# Designing a minibinder for PTS sugar transporter subunit IIB

The target is PTS sugar transporter subunit IIB from Lactobacillus.

Target sequence: MRVLLSCGGKMSSSQLAEYIEDAAKKRNIDDIKVDATSIDAIEDDIQNANYDLVLLAPQVSYRADYIRKEYLDSKNIPLKLIKGSLYNPIHANELLDDIIKFKEKGEEQK

Starting minibinder sequence: PSKRLRQIAREKLEEFAELDPRVDPDGDYGIKVDMFDGEYYLVLEYKDKDGNFLEDLFPVEYEDIIN

The two are predicted to dock like this:
Amino acid sequence: MRVLLSCGGKMSSSQLAEYIEDAAKKRNIDDIKVDATSIDAIEDDIQNANYDLVLLAPQVSYRADYIRKEYLDSKNIPLKLIKGSLYNPIHANELLDDIIKFKEKGEEQK
Amino acid sequence: PSKRLRQIAREKLEEFAELDPRVDPDGDYGIKVDMFDGEYYLVLEYKDKDGNFLEDLFPVEYEDIIN
């Protein structure tokens, strides 16, 4: 499963993506990849790779409807907003749990 | 920023330094309050030891903002 995590640009979401992947490694989960991007680069990233899920940081949640409509709906790629309470290093396992839950839900719909 | 928010920010920065050696628990930091989806958040802004700007969010109550 490949996840694209987007932030508001200047502040790095790369650490949060790293924390999620580190949490997965500690749990011996090797089939989840999280790439970090900025809100300005998200269009190119969606077009240049095959993502299964897009996560938006709270600070850029106002772009969600546009991104869904212009780039994700045609590919059946879901977009989920990150709860502000989880947008910190302490809650990387909770974000990972949400990603796993989403992955399992998608598999059940087949 | 209120006294309560400064206490929360300091506690969280110390927790982060225990999780990630790149975080400087004695480093400079900034705090502000913002609202997302109808909820108040403490916005903690700091630099790590590599000079990267980081921004973390924590839910707070109105009482934390005014105390």
């Amino acid at each position: 499963m490949r996840v694209l995590l987007s932030c508001g640009g200047k502040m790095s979401s790369s650490q949060l993506a790293e924390y999620i992947e580190d949490a997965a490694k500690k749990r011996n989960i090797d089939d989840i990849k999280v790439d970090a991007t900025s809100i300005d680069a998200i269009e190119d990233d969606i077009q240049n790779a095959n993502y299964d899920l897009v996560l938006l940081a709270p600070q850029v949640s106002y772009r969600a409807d546009y991104i869904r409509k212009e780039y994700l709906d045609s590919k059946n790629i879901p977009l989920k907003l990150i709860k502000g309470s989880l947008y910190n290093p302490i809650h990387a396992n909770e974000l990972l749990d949400d990603i796993i839950k989403f992955k399992e839900k998608g598999e059940e719909q087949k | 920023p209120s006294k309560r928010l400064r206490q929360i920010a300091r506690e969280k920065l110390e927790e982060f330094a225990e999780l990630d050696p790149r975080v400087d628990p004695d480093g400079d930091y900034g705090i502000k309050v913002d609202m997302f989806d109808g909820e108040y958040y403490l916005v903690l802004e700091y630099k790590d030891k590599d000079g990267n700007f980081l921004e973390d969010l924590f839910p707070v109550e109105y009482e934390d903002i005014i105390n």

All structures and binding effects described here are predicted by computer, not measured in a laboratory.

## Tyrosine 41 to glutamate

Which way does changing the binder's tyrosine 41 to glutamate shift affinity?

Downward; predicted affinity drops. The substitution replaces an aromatic ring on the second strand with a negative charge. Neither this candidate nor the starting design can be placed reliably on the target, so contacts offer no explanation.

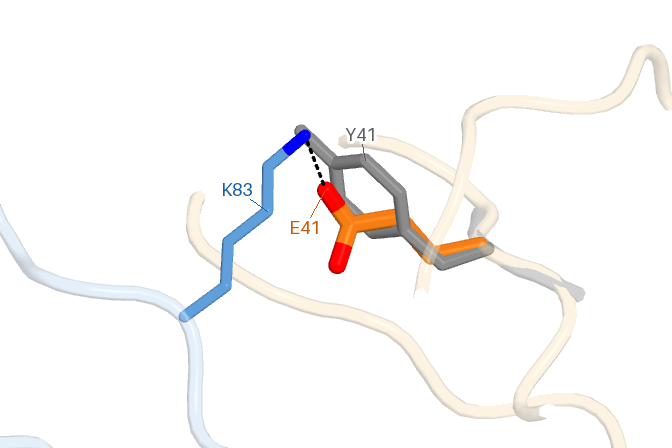
Tyrosine 41 to glutamate (old binder overlaid on the new pose), with the old side chain gray, the new one orange and target Lys83 blue. These views use one predicted model apiece and draw its polar contacts as dashes; the text counts only contacts that most of the models share.

## Glutamate 55 to leucine

What happens to binding when the binder carries glutamate 55 to leucine?

Binding is predicted to deteriorate. This third-strand position loses its charge and its side-chain hydrogen-bonding ability, but with the docking uncertain, no particular contact can be blamed.

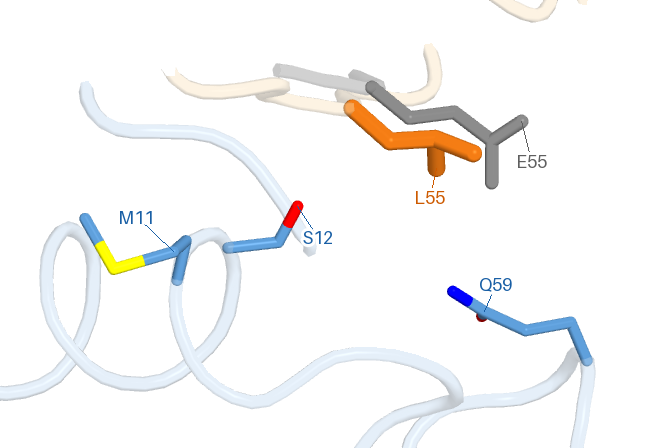
Glutamate 55 to leucine, with target Met11, Ser12 and Gln59.

## Leucine 57 to isoleucine

How does changing the binder's leucine 57 to isoleucine affect affinity?

Computed affinity decreases. Isoleucine is equally large but branches closer to the backbone of the third strand. Shape may matter here, although neither version has a trustworthy pose.

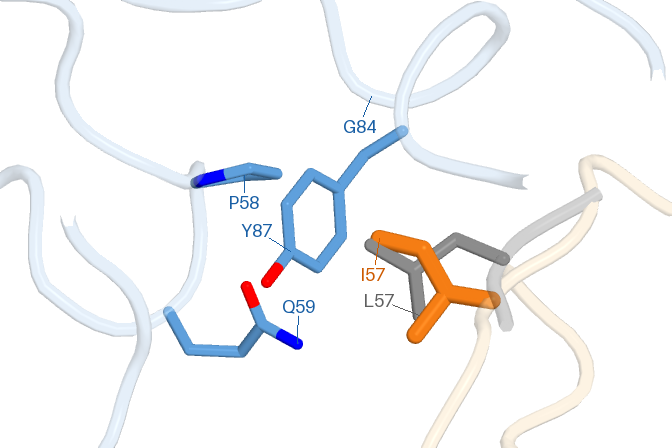
Leucine 57 to isoleucine, with target Pro58, Gln59, Gly84 and Tyr87.

## Aspartate 20 to glutamate

In which direction does aspartate 20 to glutamate move the binder's affinity?

Neither; predicted affinity is about the same. This loop residue lengthens while keeping its charge, and the binder's placement stays unresolved.

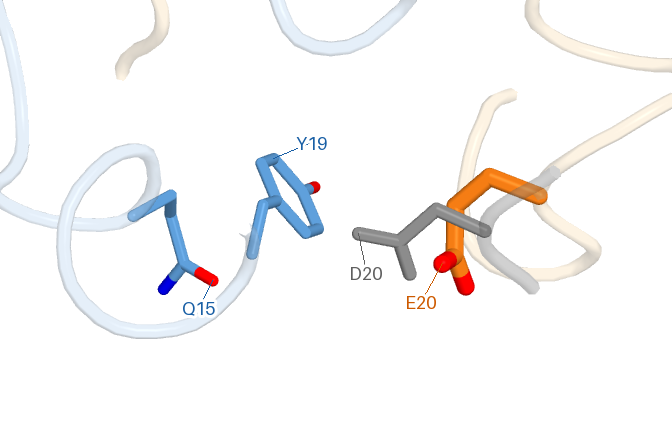
Aspartate 20 to glutamate, with target Gln15 and Tyr19.

## Glutamate 55 to aspartate

What becomes of binding with the binder's glutamate 55 changed to aspartate?

Binding is expected to stay level. Since a shorter acid is tolerated and leucine is not, polarity may count for more than length, though the pose is still doubtful.

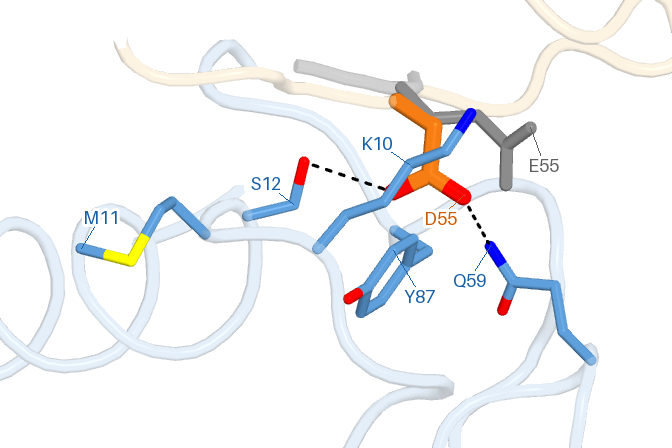
Glutamate 55 to aspartate, with target Lys10, Met11, Ser12, Gln59 and Tyr87.

## Phenylalanine 36 to glycine

What effect does phenylalanine 36 to glycine have on the binder's affinity?

Modelled affinity decreases. Glycine removes the side chain and may loosen the first strand, but there is no dependable complex to check this against. The starting sequence remains the best design so far.

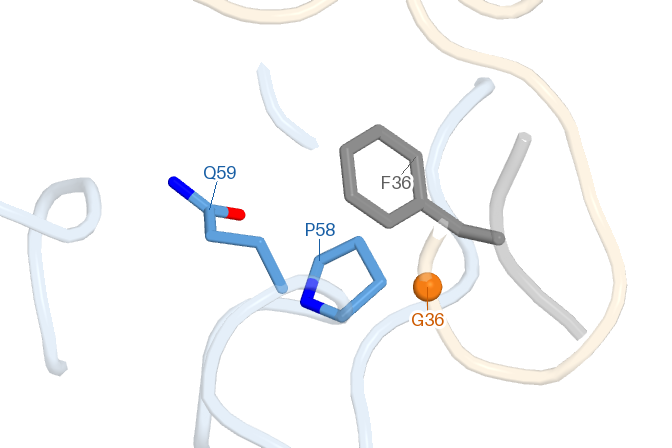
Phenylalanine 36 to glycine, with target Pro58 and Gln59.

## Aspartate 56 to tryptophan

Which way does affinity go when the binder's aspartate 56 becomes tryptophan?

Sharply upward, by prediction, and the binder now has a credible pose. From the third strand, Trp56 lies against the target's helical Ser12, Gln15, Leu16 and Tyr19 and its loop residues Tyr87, Asn88 and Pro89. The broad ring probably anchors the binder by covering nonpolar surface that a small, charged aspartate cannot. This candidate becomes the best design so far.

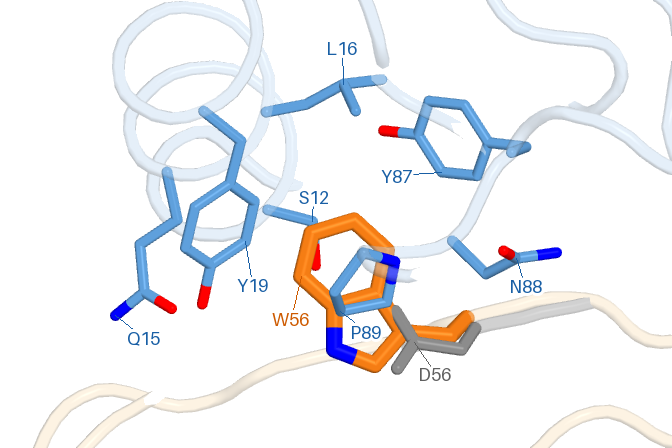
Aspartate 56 to tryptophan, with target Ser12, Gln15, Leu16, Tyr19, Tyr87, Asn88 and Pro89.

## Phenylalanine 16 to leucine

What happens to binding if the binder also carries phenylalanine 16 to leucine?

Predicted binding improves. Both side chains reach from the first helix to the target's Pro89 and Ile90. With leucine, binder Phe58 also meets Ile90, while Trp56 leaves target Tyr19. The smaller residue may let its neighbors settle better around this hydrophobic loop. The substitution is carried forward.

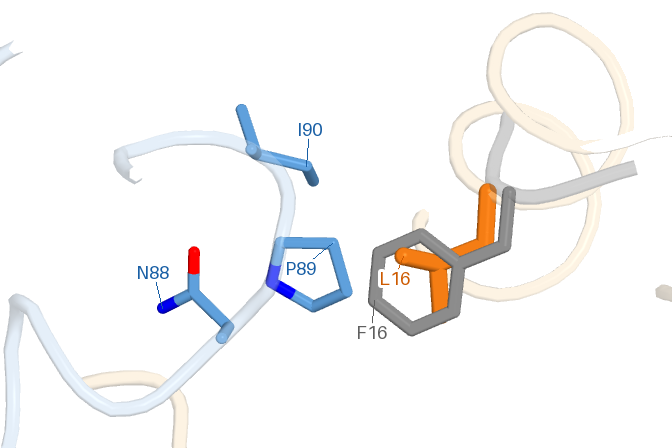
Phenylalanine 16 to leucine, with target Asn88, Pro89 and Ile90.

## Leucine 54 to tyrosine

How does changing the binder's leucine 54 to tyrosine affect affinity?

Computed affinity falls steeply. Tyrosine touches target Met11 and Gln15 from the third strand, just as leucine does. However, binder Asp20 loses its hydrogen bond and packing with target Tyr19, and binder Arg22 leaves Gln15. Although binder Leu19 gains target Ile90, the bulky ring seems to push the binder into a poorer fit.

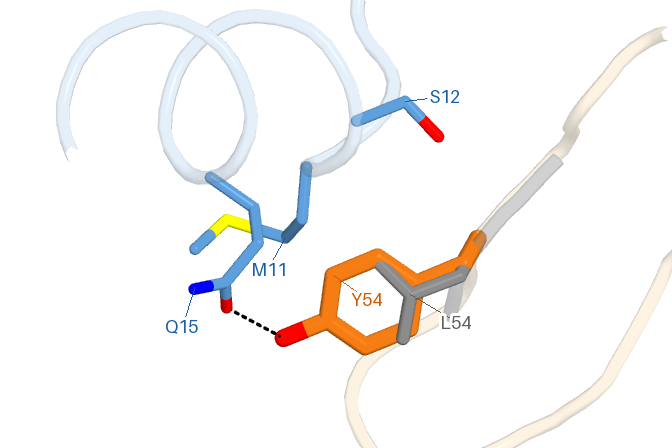
Leucine 54 to tyrosine, with target Met11, Ser12 and Gln15.

## Leucine 54 to asparagine

In which direction does leucine 54 to asparagine shift the binder's affinity?

Upward; predicted affinity rises. Asparagine gives up target Met11 and only grazes Gln15. Binder Phe53 replaces Asn52 against Met11, and the backbone of binder Glu55 loses a hydrogen bond to target Ser12. These contacts do not readily explain the gain, but a compact polar residue may let the strand sit more comfortably. Asn54 joins Trp56 and Leu16 in the best design so far.

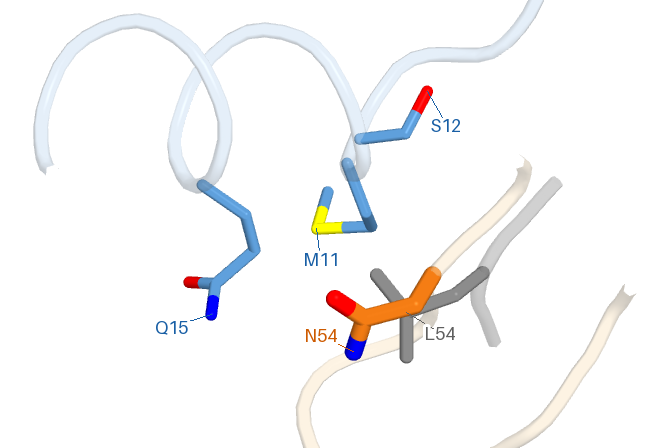
Leucine 54 to asparagine, with target Met11, Ser12 and Gln15.

## Phenylalanine 36 to glutamine

What becomes of binding when the binder carries phenylalanine 36 to glutamine?

Binding is expected to deteriorate. Phenylalanine rests against the target's Pro58 and Gln59, whereas glutamine reaches only Pro58. Together with the glycine result, this suggests that the loop favors a flat ring.

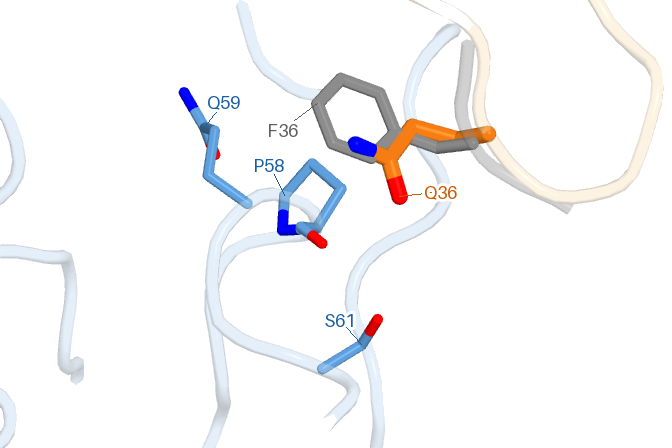
Phenylalanine 36 to glutamine, with target Pro58, Gln59 and Ser61.

## Leucine 19 to phenylalanine

What does leucine 19 to phenylalanine do to the binder's affinity?

Modelled affinity decreases. This first-helix position trades target Ile90 for Pro89, and binder Phe53 moves from target Met11 to Lys10. As at binder position 16, leucine appears to fit this loop better than an aromatic ring.

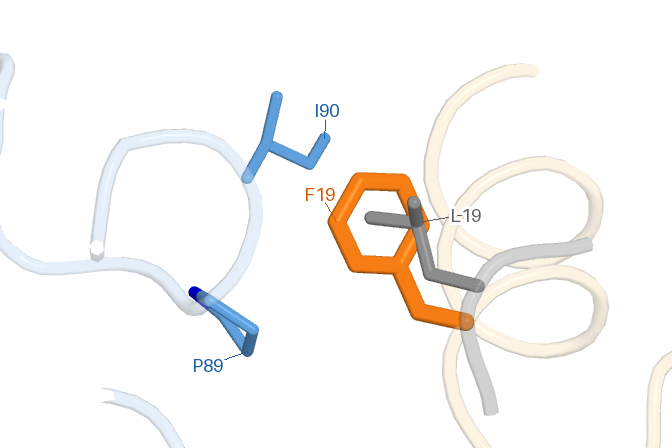
Leucine 19 to phenylalanine, with target Pro89 and Ile90.

## Tyrosine 41 to aspartate

Which way does changing the binder's tyrosine 41 to aspartate move affinity?

Far downward, by prediction. Both residues touch target Gly84. Elsewhere, the backbone of binder Glu55 regains its bond to target Ser12, and Phe53 loses Met11. These shifts explain little, but both acids tried here do poorly, suggesting a cost to losing the ring or placing negative charge beside the target.

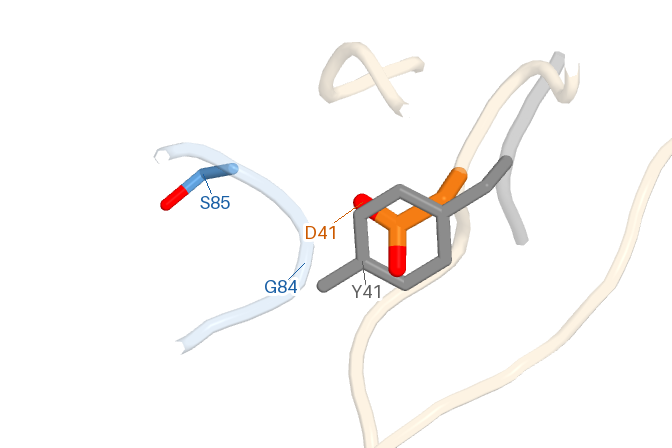
Tyrosine 41 to aspartate, with target Gly84 and Ser85.

## Phenylalanine 36 to tyrosine

What happens to binding with the binder's phenylalanine 36 changed to tyrosine?

Predicted binding stays level. Tyrosine keeps the contacts with target Pro58 and Gln59, so the ring appears to be what matters and the hydroxyl adds nothing evident. Phe36 stays.

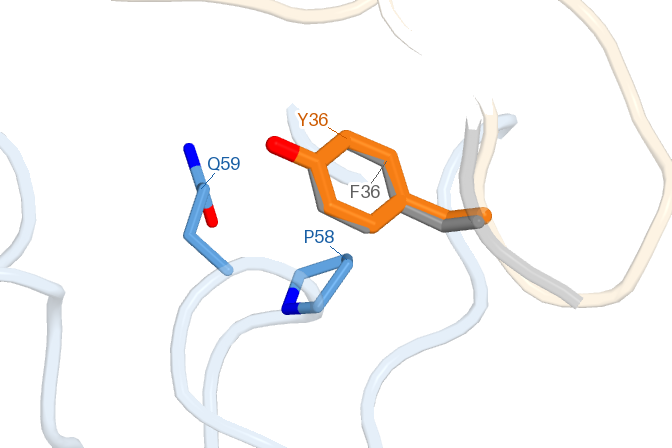
Phenylalanine 36 to tyrosine, with target Pro58 and Gln59.

## Glutamate 15 to methionine

How does glutamate 15 to methionine affect the binder's affinity?

There is no discernible effect on computed affinity. Either side chain leans from the first helix onto target Ile90, so charge seems unimportant here. Binder Phe53 again slides from target Met11 to Lys10, this time without apparent cost. Glu15 stays.

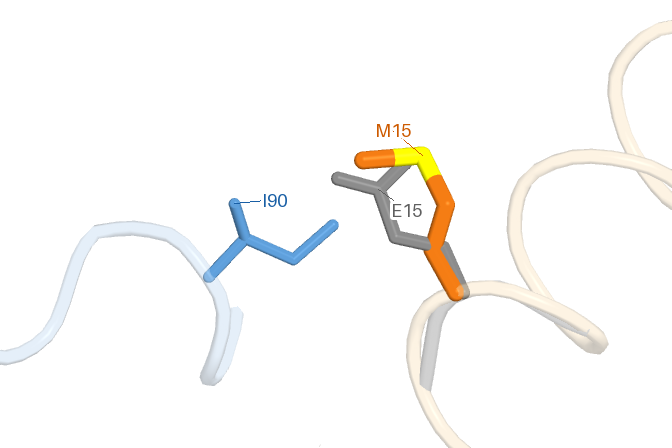
Glutamate 15 to methionine, with target Ile90.

## Asparagine 52 to glutamine

In which direction does asparagine 52 to glutamine shift the binder's affinity?

Neither; predicted affinity hardly moves. Both amides sit on the third strand against target Gln15. Binder Phe53 loses target Met11, further suggesting that this contact is dispensable. Asn52 stays.

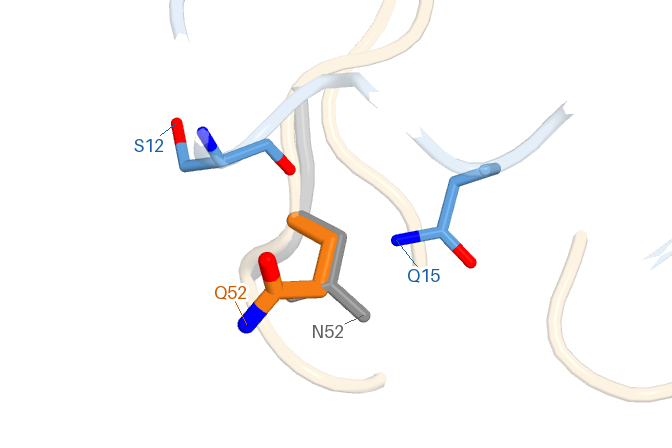
Asparagine 52 to glutamine, with target Ser12 and Gln15.

## Asparagine 54 to methionine

What becomes of binding when the binder carries asparagine 54 to methionine?

Binding is predicted to deteriorate greatly. Where asparagine just brushes target Gln15, methionine presses against Met11, Ser12 and Gln15. Binder Asn52 displaces Phe53 at Met11, and the Glu55 backbone bond to Ser12 returns. This resembles the arrangement with leucine, so the added contact may reflect crowding more than a good fit.

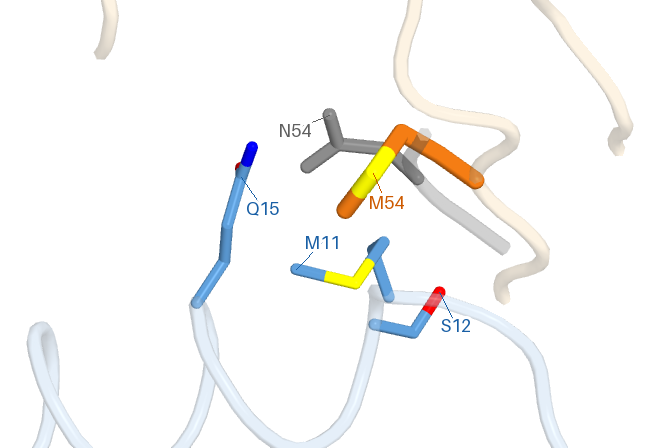
Asparagine 54 to methionine, with target Met11, Ser12 and Gln15.

## Leucine 57 to lysine

What effect does leucine 57 to lysine have on the binder's affinity?

Modelled affinity decreases. Leucine nestles against target Pro58, Gly84 and Tyr87, while its backbone hydrogen-bonds to Asn88 and to the backbone of Tyr87. Lysine keeps only the Asn88 bond. Binder Phe36 and Glu55 also lose target Gln59, and Phe53 loses Met11. A long, charged chain probably suits this largely nonpolar site poorly, and the isoleucine result suggests that shape counts too.

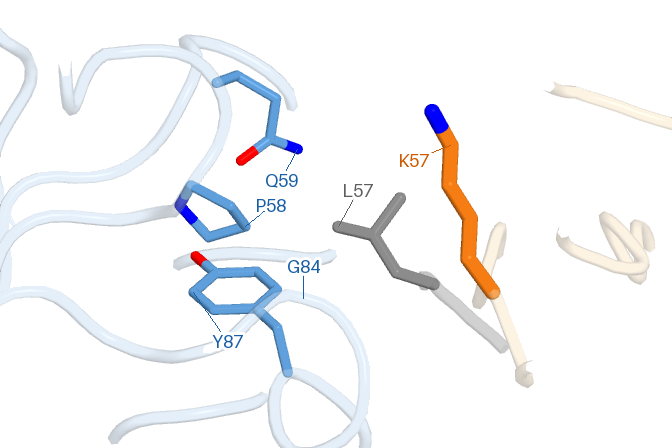
Leucine 57 to lysine, with target Pro58, Gln59, Gly84 and Tyr87.

## Asparagine 54 to glutamine

Which way does affinity go when the binder's asparagine 54 becomes glutamine?

Downward; predicted affinity drops. Glutamine rests more fully on target Gln15 and adds a hydrogen bond to Ser12, so the contacts alone do not explain the loss. Asparagine outperforms every larger residue tried here, which suggests that space is limited.

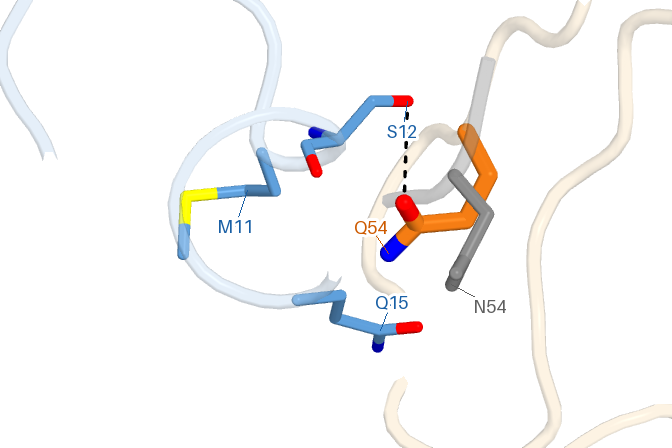
Asparagine 54 to glutamine, with target Met11, Ser12 and Gln15.

## What does this target want from a binder?

The best design overall combines aspartate 56 to tryptophan, phenylalanine 16 to leucine and leucine 54 to asparagine. It is predicted to bind far better than the starting design, with a confidently modelled interface.

Final sequence: PSKRLRQIAREKLEELAELDPRVDPDGDYGIKVDMFDGEYYLVLEYKDKDGNFNEWLFPVEYEDIIN

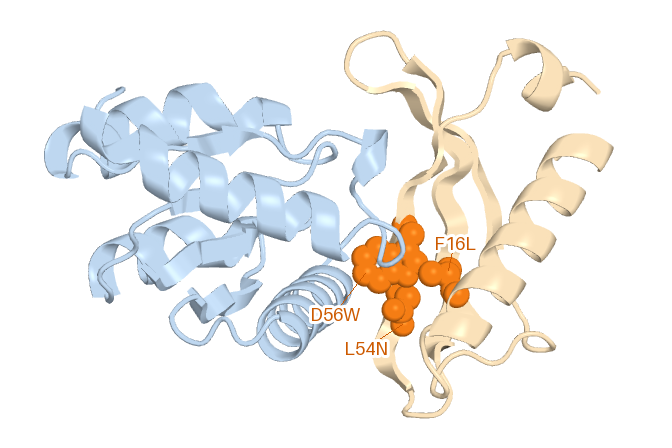
The final complex, with the target pale blue, the binder pale orange and the side chains that differ from the start as orange spheres.

The predictions favor an interface built on the binder's third strand. Tryptophan at 56 bridges the target's Gln15–Tyr19 helix and Tyr87–Pro89 loop. Leucine at 57 packs against target Pro58, Gly84 and Tyr87, with its backbone hydrogen-bonded to that loop. Position 54 does best with compact, polar asparagine.

Around this strand, the predictions favor leucines at binder positions 16 and 19 for the target's Pro89–Ile90 patch, an aromatic ring at 36 for Pro58 and Gln59, and tyrosine at 41 beside Gly84. Binder Glu55 and Asp20 add hydrogen bonds to target Gln59 and Tyr19, respectively, and binder Arg22 forms a salt bridge with target Glu18, though the value of these links is less certain. Binder positions 15 and 52 tolerate the alternatives tried.

The predictions argue against acids at binder position 41, phenylalanine at 16 or 19, lysine at 57, losing the ring at 36, and larger side chains at 54, even ones that touch more of the target.